# Designing a minibinder against ArsD

The target is the bacterial arsenite efflux transporter metallochaperone ArsD.

Target sequence: MARLEIFEPARCCPSGVCGTNIDQGLVQFTADLEWVKSRGVEVERYNLAQQPDKFVQSEPVKNAMALAGDKCLPIILADGRIVAQNTYPDRSILARLAGLATE

Starting binder: SSEDSDDDINKMVLLMVIKVIIRMIPERSDDDDEAEEVVEDLRKIYHKLKNGGFDNLEEIKDELKELAEEHPEFKEELETLIKVLDVL

Here is the predicted structure of the unmutated complex.
């Protein structure tokens, strides 16, 4: 199983809930990450507004941002390699990226 | 040089984070006058960093520490910027 690191764009509300404005896609992605974690996958999740030090310490993420700015976000690393950019993959794709045995 | 390119990337990330925090402070604050004061100071720091080289990072870090002490309700946001400077 791979270790996943998710580097996300800054939001006024990191959970995807800002007052009455709920981002259902981000809520679903959060649930899918929790499912992946429950399968024994190590998952770390970083937000540009709250953990920017993690962004500057990651060479792959810095290089992607130098090319595209924050438009490359979210970035998913599997064992330190970029496996997704500018997309929130669904549960089946996340399982594959993490190296979980699929259904 | 590759060292100069790495500094440019680090500066770009730092500038992006400062802009995000400038947007967040008014949305989070109950005190419009204090929020405006902190935002104004952050804009000055932004321009100082954008226009200068990395020679002024210790000065900027000291300014951010002082600002965080003066405005405790924004301490978390300001310390986030300091963390970036600490790893550069």
């Amino acid at each position: 199983m791979a270790r996943l690191e998710i580097f996300e764009p800054a939001r006024c509300c990191p959970s995807g809930v800002c007052g009455t404005n709920i981002d259902q896609g981000l809520v679903q992605f959060t649930a899918d990450l929790e499912w992946v974690k429950s399968r024994g996958v190590e998952v770390e999740r970083y937000n540009l507004a709250q953990q920017p030090d993690k962004f500057v310490q990651s060479e792959p993420v810095k290089n992607a941002m130098a090319l595209a700015g924050d438009k490359c976000l979210p970035i998913i690393l599997a064992d330190g390699r970029i496996v997704a950019q500018n997309t929130y993959p669904d549960r089946s794709i996340l399982a594959r990226l993490a190296g979980l045995a699929t259904e | 040089s590759s060292e100069d390119s790495d500094d440019d990337i680090n500066k770009m990330v730092l500038l992006m984070v400062i802009k995000v925090i400038i947007r967040m402070i008014p949305e989070r604050s109950d005190d419009d006058d204090e929020a405006e004061e902190v935002v104004e100071d952050l804009r000055k720091i932004y321009h100082k960093l954008k226009n200068g080289g990395f020679d002024n990072l210790e000065e900027i870090k000291d300014e951010l520490k002082e600002l965080a002490e003066e405005h405790p309700e924004f301490k978390e946001e300001l310390e986030t910027l300091i963390k970036v400077l600490d790893v550069l």

All structures and binding effects here are model predictions, so experiments might show something different.

## Mutant 1

Problem: In the binder's first helix, isoleucine 9 goes to phenylalanine and valine 13 to tryptophan. Ile9 rests against target Lys62 and Ala66, and Val13 against target Val56 and Met65. What do two aromatic side chains do?

Solution: They are predicted to weaken binding greatly, so the starting design remains the incumbent, the best so far. No reliable bound structure emerges. One or both rings may be too bulky.

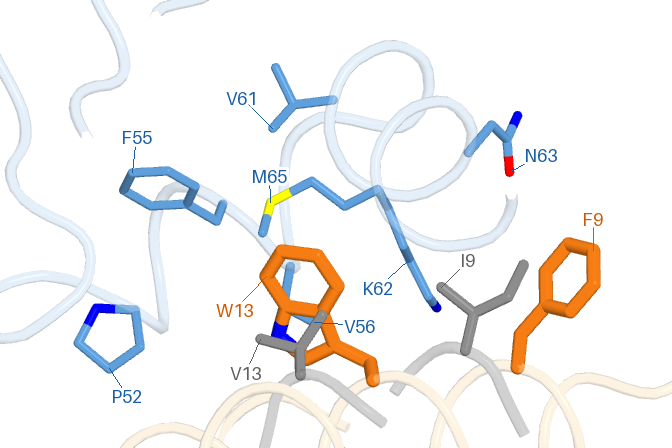
Isoleucine 9 to phenylalanine and valine 13 to tryptophan, with old side chains gray, new ones orange, and target residues, including Val56, Lys62 and Met65, blue. In every panel, a dashed line is a polar contact in that particular model; the text counts only contacts that most of the models share.

## Mutant 2

Problem: Binder Val84, in helix 4, touches target Pro52 and Val56. What follows from mutating valine 84 to alanine?

Solution: Binding is predicted to weaken. Alanine keeps Pro52 but no longer reaches Val56, probably leaving this nonpolar patch less well covered.

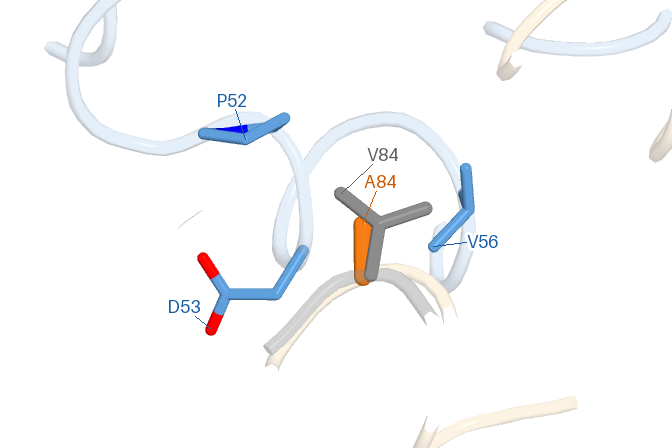
Valine 84 to alanine, beside target Pro52, Asp53 and Val56.

## Mutant 3

Problem: The binder changes aspartate 6 to tyrosine and glutamate 27 to leucine. Asp6 forms a salt bridge with target Lys62 near the target's like-charged Glu59, while Glu27 grazes target Cys12. How does binding respond?

Solution: Predicted binding is about the same, and the incumbent stays. Tyr6 only brushes Glu59 and Lys62, Leu27 makes no lasting contact, and binder Val84 loses target Val56. Removing an attraction and a repulsion together may roughly cancel out.

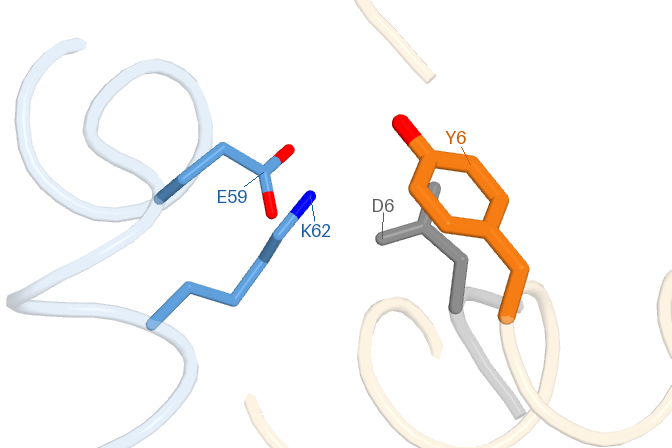
Aspartate 6 to tyrosine, beside target Glu59 and Lys62.

## Mutant 4

Problem: Binder Val17 meets target Leu48 and Pro52, and binder Val87 meets target Asp53 and Gln57. What happens on changing valine 17 to leucine and valine 87 to alanine?

Solution: The pair is predicted to weaken binding sharply, and the binder cannot be placed with confidence. Crowding at 17 or lost packing at 87 could be responsible.

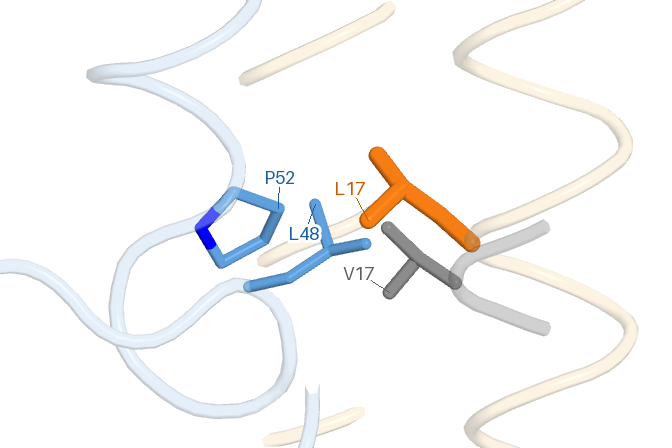
Valine 17 to leucine, beside target Leu48 and Pro52.

## Mutant 5

Problem: This mutant takes binder valine 20 to alanine and lysine 83 to leucine. The old residues touch target Ala10 and Asp53, respectively. What is the effect?

Solution: The mutations are predicted to weaken binding. Without a dependable complex the cause is uncertain, though one trims a nonpolar contact and the other removes a positive charge beside an acid.

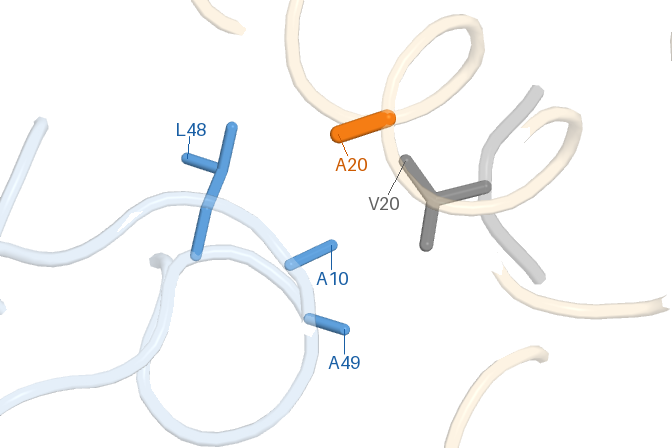
Valine 20 to alanine, beside target Ala10, Leu48 and Ala49.

## Mutant 6

Problem: Binder Val20 lies against target Ala10. What does changing valine 20 to glutamine do?

Solution: It is predicted to weaken binding. Gln20 keeps Ala10, reaches target Leu48 and hydrogen-bonds to target Asp70, while binder Val87 loses target Gln57. Stripping water from the polar amide may cost more than the new bond repays.

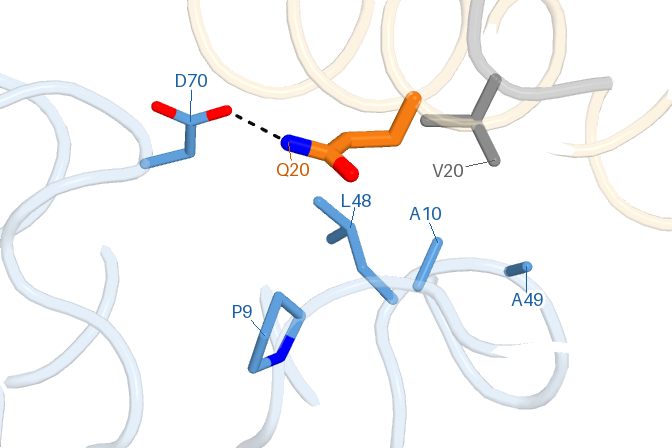
Valine 20 to glutamine, beside target Ala10, Leu48 and Asp70.

## Mutant 7

Problem: Binder Ile9 contacts target Lys62 and Ala66. Does changing isoleucine 9 to leucine, its isomer, matter?

Solution: The mutation is predicted to strengthen binding, and this mutant becomes the incumbent. Leu9 touches only Lys62, and binder Met16 loses target Asp70, so contacts do not explain the gain. Leucine's greater preference for helices might contribute.

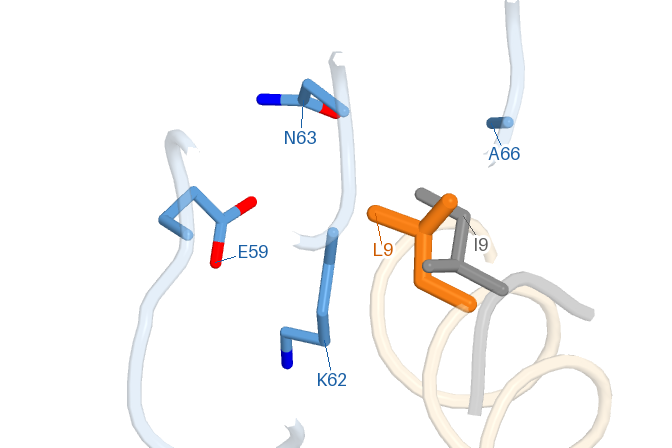
Isoleucine 9 to leucine, beside target Lys62 and Ala66.

## Mutant 8

Problem: Binder aspartate 6 goes to glutamate and leucine 9 to tyrosine. Both old residues engage target Lys62, Asp6 through a salt bridge near target Glu59. How do longer side chains fare?

Solution: Binding is predicted to weaken markedly. Glu6 keeps the same charge interactions, Tyr9 adds target Ala66, and binder Lys83 loses target Asp53. The ring may fit poorly, but its effect is not isolated.

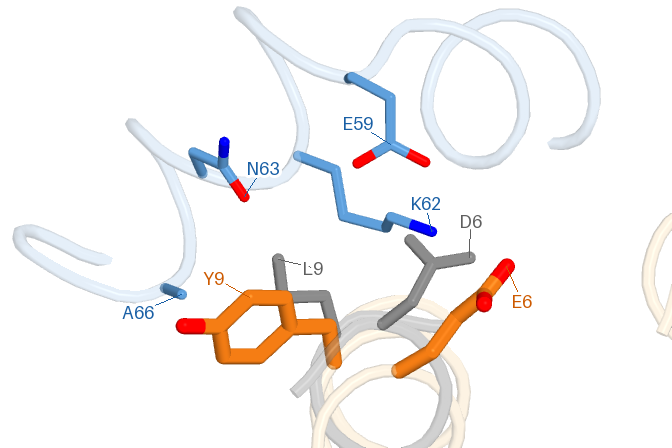
Aspartate 6 to glutamate and leucine 9 to tyrosine, beside target Glu59, Lys62 and Ala66.

## Mutant 9

Problem: Late in binder helix 1, proline 26 changes to arginine and glutamate 27 to alanine. Neither touches the target consistently in the incumbent. What results?

Solution: Together they are predicted to strengthen binding, and both carry forward. Neither new residue holds a target contact, and binder Lys83 loosens from target Asp53, so the interface offers no explanation. Replacing proline, which lacks a backbone amide hydrogen, may steady the helix.

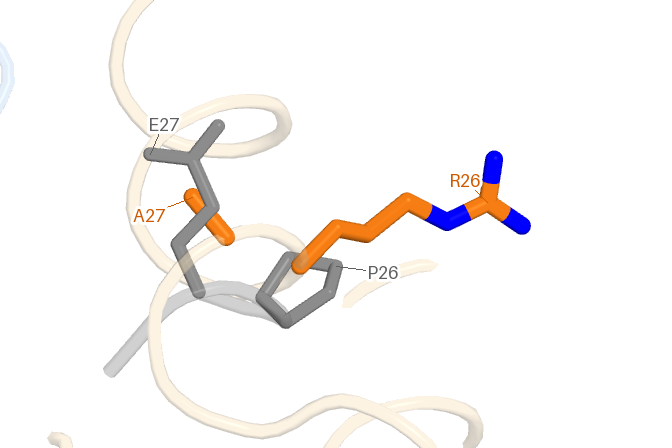
Proline 26 to arginine and glutamate 27 to alanine, with the old binder overlaid on the new pose and no target residue near enough to draw.

## Mutant 10

Problem: Binder Leu9 touches target Lys62, and binder Val84 touches target Pro52 and Val56. What comes of mutating leucine 9 to phenylalanine and valine 84 to alanine?

Solution: This combination is predicted to weaken binding. Phe9 spreads onto target Val56 and Met65, while Ala84 only skims target Ala49 and Pro52. The binder shifts, and its Asn10 loses a hydrogen bond to Lys62. Adding bulk on one helix while removing it from another may tilt the interface.

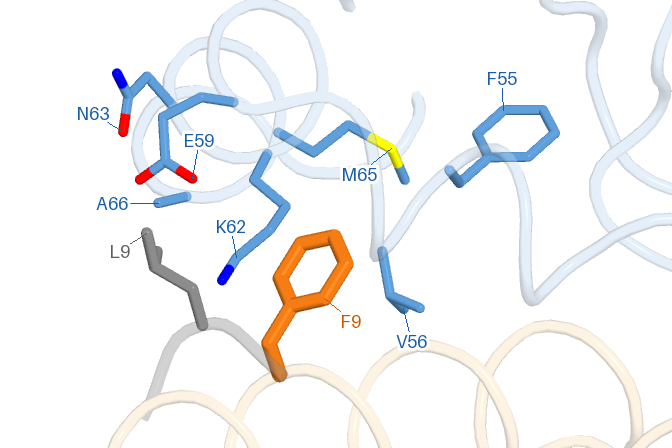
Leucine 9 to phenylalanine, beside target Val56, Lys62 and Met65.

## Mutant 11

Problem: Binder valine 17 goes to alanine and methionine 24 to valine. Val17 sits against target Leu48 and Pro52, and Met24 against target Ala49. What does shortening both do?

Solution: It is predicted to weaken binding severely, with no trustworthy docking arrangement. Lost nonpolar packing is a plausible cause, although the two contributions cannot be separated.

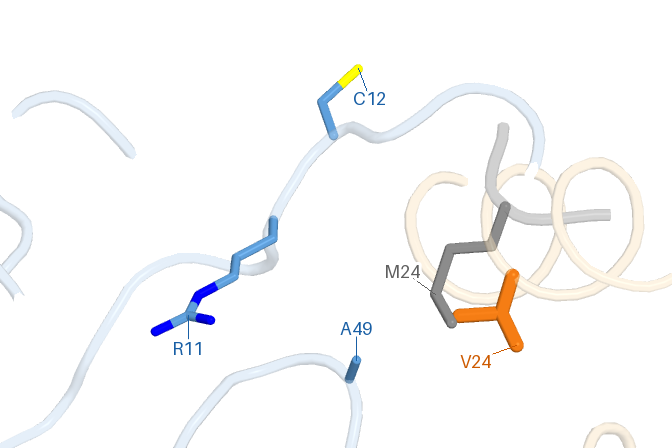
Methionine 24 to valine, beside target Arg11, Cys12 and Ala49.

## Mutant 12

Problem: Binder Met12 covers target Met65 and Ala66, and binder Val84 covers target Pro52 and Val56. How does methionine 12 to leucine fare alongside valine 84 to alanine?

Solution: Binding is predicted to weaken. Leu12 retains both partners, but Ala84 loses Val56, which also trades binder Leu88 for binder Leu14 and Val87. Mutant 2 suggests that the alanine could account for the decline.

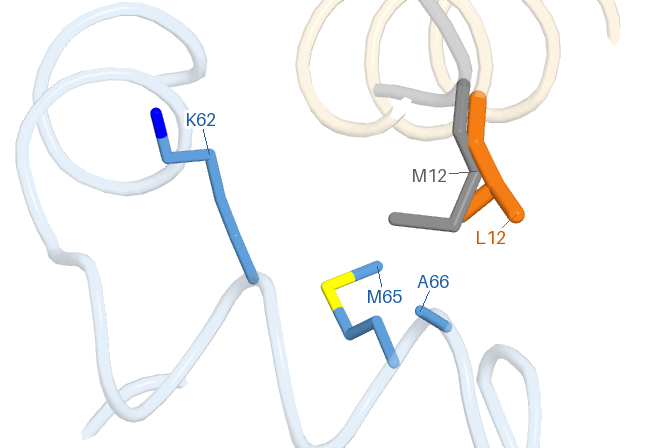
Methionine 12 to leucine, beside target Lys62, Met65 and Ala66.

## Mutant 13

Problem: The binder changes asparagine 10 to proline and methionine 16 to phenylalanine. Asn10 hydrogen-bonds to target Lys62, and Met16 lies over target Met65 and Gly69. What should be expected?

Solution: The changes are predicted to weaken binding greatly, leaving the binder's placement uncertain. Proline may distort helix 1, and a rigid ring may not fit where flexible methionine does.

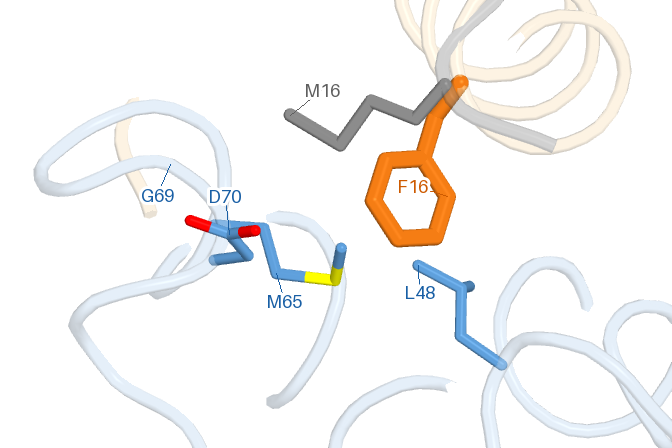
Methionine 16 to phenylalanine, overlaid on the earlier design's pose beside target Met65, Gly69 and Asp70.

## Mutant 14

Problem: Binder Asp6 lies near target Glu59, and binder Asn10 hydrogen-bonds to target Lys62. What follows from aspartate 6 to glutamate with asparagine 10 to serine?

Solution: Binding is predicted to stay essentially level, so neither mutation is kept. Glu6 remains near the like charge and Ser10 preserves the hydrogen bond, which probably explains the tie, although binder Leu88 loses target Val56.

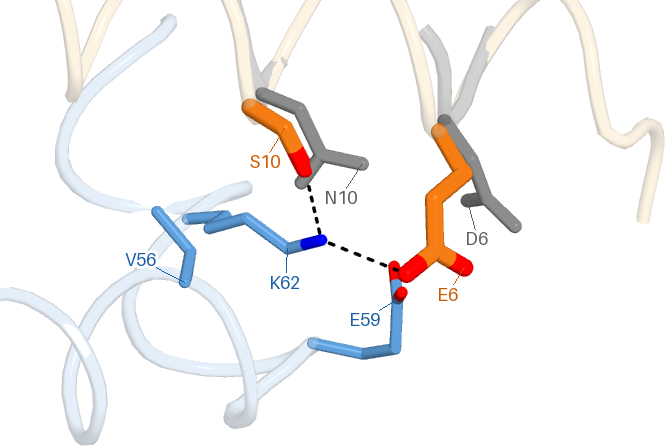
Aspartate 6 to glutamate and asparagine 10 to serine, beside target Val56, Glu59 and Lys62.

## Mutant 15

Problem: Binder leucine 9 returns to isoleucine, and lysine 83 goes to arginine. Leu9 contacts target Lys62, while Lys83 hardly reaches target Asp53. How does this mutant compare?

Solution: The pair is predicted to strengthen binding, giving a new incumbent. Ile9 regains target Ala66. Arg83 lies against Asp53, forms a salt bridge with it, and hydrogen-bonds to the backbone of target Gln50. Contacts also rearrange along helix 1, where binder Val20 gains target Leu48 and binder Met24 gains target Arg11.

Arginine's broad charged group can serve two partners at once. Since mutant 7 favors leucine at 9, arginine is the likelier contributor, but it is not tested alone.

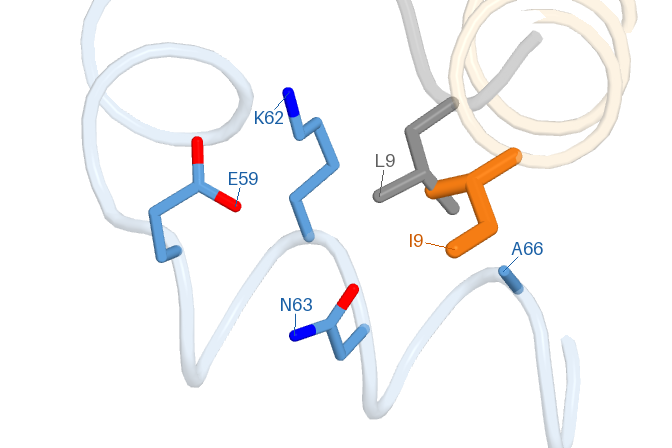
Leucine 9 to isoleucine, beside target Lys62 and Ala66.

## Mutant 16

Problem: Binder valine 13 changes to phenylalanine and histidine 47 to arginine. Val13 touches target Met65, whereas His47, in helix 2, has no stable target partner. What happens?

Solution: Binding is predicted to weaken substantially. Phe13 meets target Phe55, Val56, Lys62 and Met65, Arg47 stays unengaged, and binder Arg23 gains a salt bridge with target Asp70. These added contacts do not explain the loss, though accommodating the ring may strain the fit.

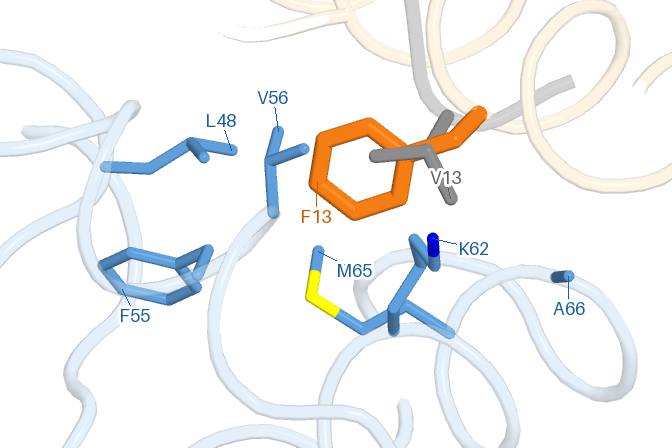
Valine 13 to phenylalanine, beside target Phe55, Val56, Lys62 and Met65.

## Mutant 17

Problem: Binder Val84 now touches target Pro52 and Asp53. What does valine 84 to alanine do with binder Arg83 next door?

Solution: This single mutation is predicted to weaken binding greatly. Ala84 keeps only Pro52, and contacts shift along helix 1, with binder Val20 losing target Leu48 and binder Met24 losing target Arg11. Valine's two extra carbons probably help seat the whole interface.

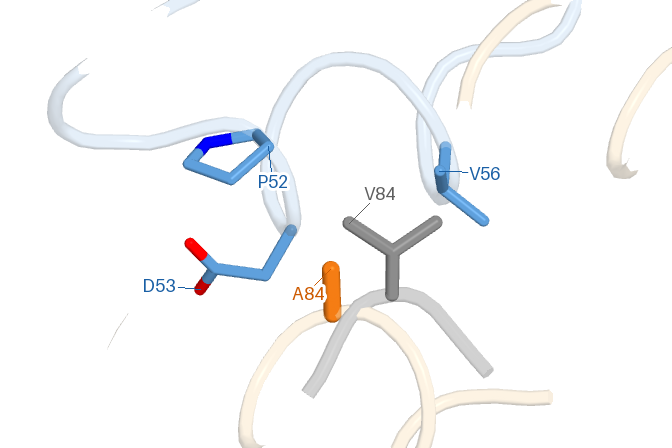
Valine 84 to alanine, beside target Pro52, Asp53 and Val56.

## Mutant 18

Problem: Binder Val13 rests on target Met65, while binder Asp30, in a loop, makes no persistent target contact. What of valine 13 to phenylalanine with aspartate 30 to glycine?

Solution: These mutations are predicted to weaken binding. Phe13 contacts target Phe55, Val56 and Met65, Gly30 gains no partner, and binder Leu88 loses Val56. All three mutants with an aromatic at 13 lose ground, suggesting limited room, though each carries a second mutation.

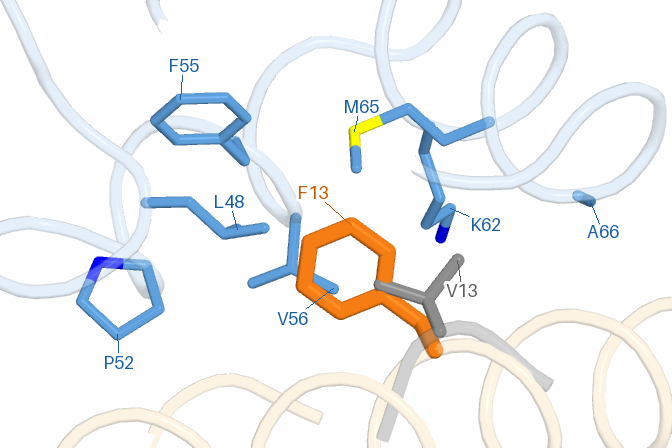
Valine 13 to phenylalanine, beside target Phe55, Val56 and Met65.

## Mutant 19

Problem: Binder Met16 spans target Met65 and Gly69. What is the effect of methionine 16 to glutamate?

Solution: Binding is predicted to weaken sharply. Glu16 keeps Gly69 but loses Met65 and sits close to target Asp70. Charge repulsion probably compounds the loss of nonpolar packing.

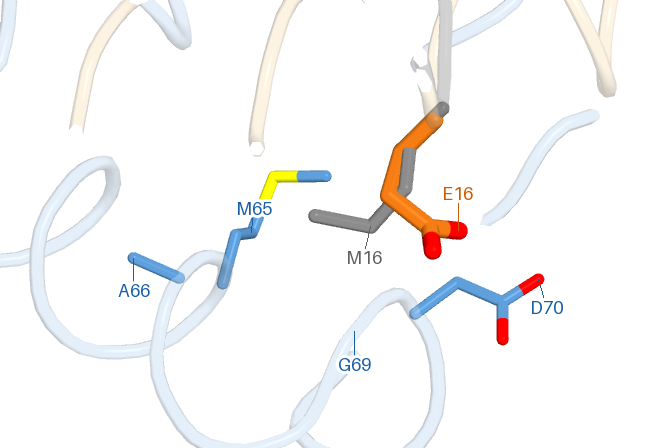
Methionine 16 to glutamate, beside target Met65, Gly69 and Asp70.

## What ArsD wants from a binder

The best design is mutant 15: SSEDSDDDINKMVLLMVIKVIIRMIRARSDDDDEAEEVVEDLRKIYHKLKNGGFDNLEEIKDELKELAEEHPEFKEELETLIRVLDVL

It carries proline 26 to arginine, glutamate 27 to alanine and lysine 83 to arginine. Together these are predicted to strengthen binding greatly over the start, with a confidently modelled interface.

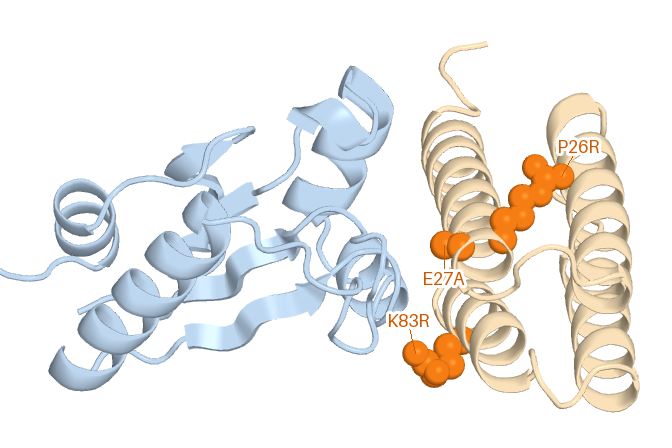
The final complex, with the target pale blue, the binder pale orange and side chains that differ from the start as orange spheres.

The predictions favor a nonpolar, nonaromatic face on binder helix 1. Its Ile9, Met12, Val13 and Met16 cover target Lys62, Met65, Ala66 and Gly69, with leucine also suitable at 9. Binder Val17, Val20 and Met24 extend that face across target Pro52, Leu48, Ala49, Arg11 and Pro14. A small polar residue at binder position 10, asparagine or apparently serine, hydrogen-bonds to target Lys62.

On helix 4, the models favor valine at 84 against target Pro52, the most directly tested preference, and probably arginine at 83 facing target Asp53 and Gln50. Binder Thr80, Val87 and Leu88 complete the patch around target Pro52 and Val56. Away from the contacts, helix-friendly Arg26 and Ala27 are favored as a pair in the binder.

The predictions argue against alanine at binder position 84, glutamine at 20 and a negative charge at 16. Paired mutations also caution against aromatics at 9, 13 or 16, proline at 10 and resizing valine at 17. Overall, they favor side chains of suitable size and charge over those that simply touch more of ArsD.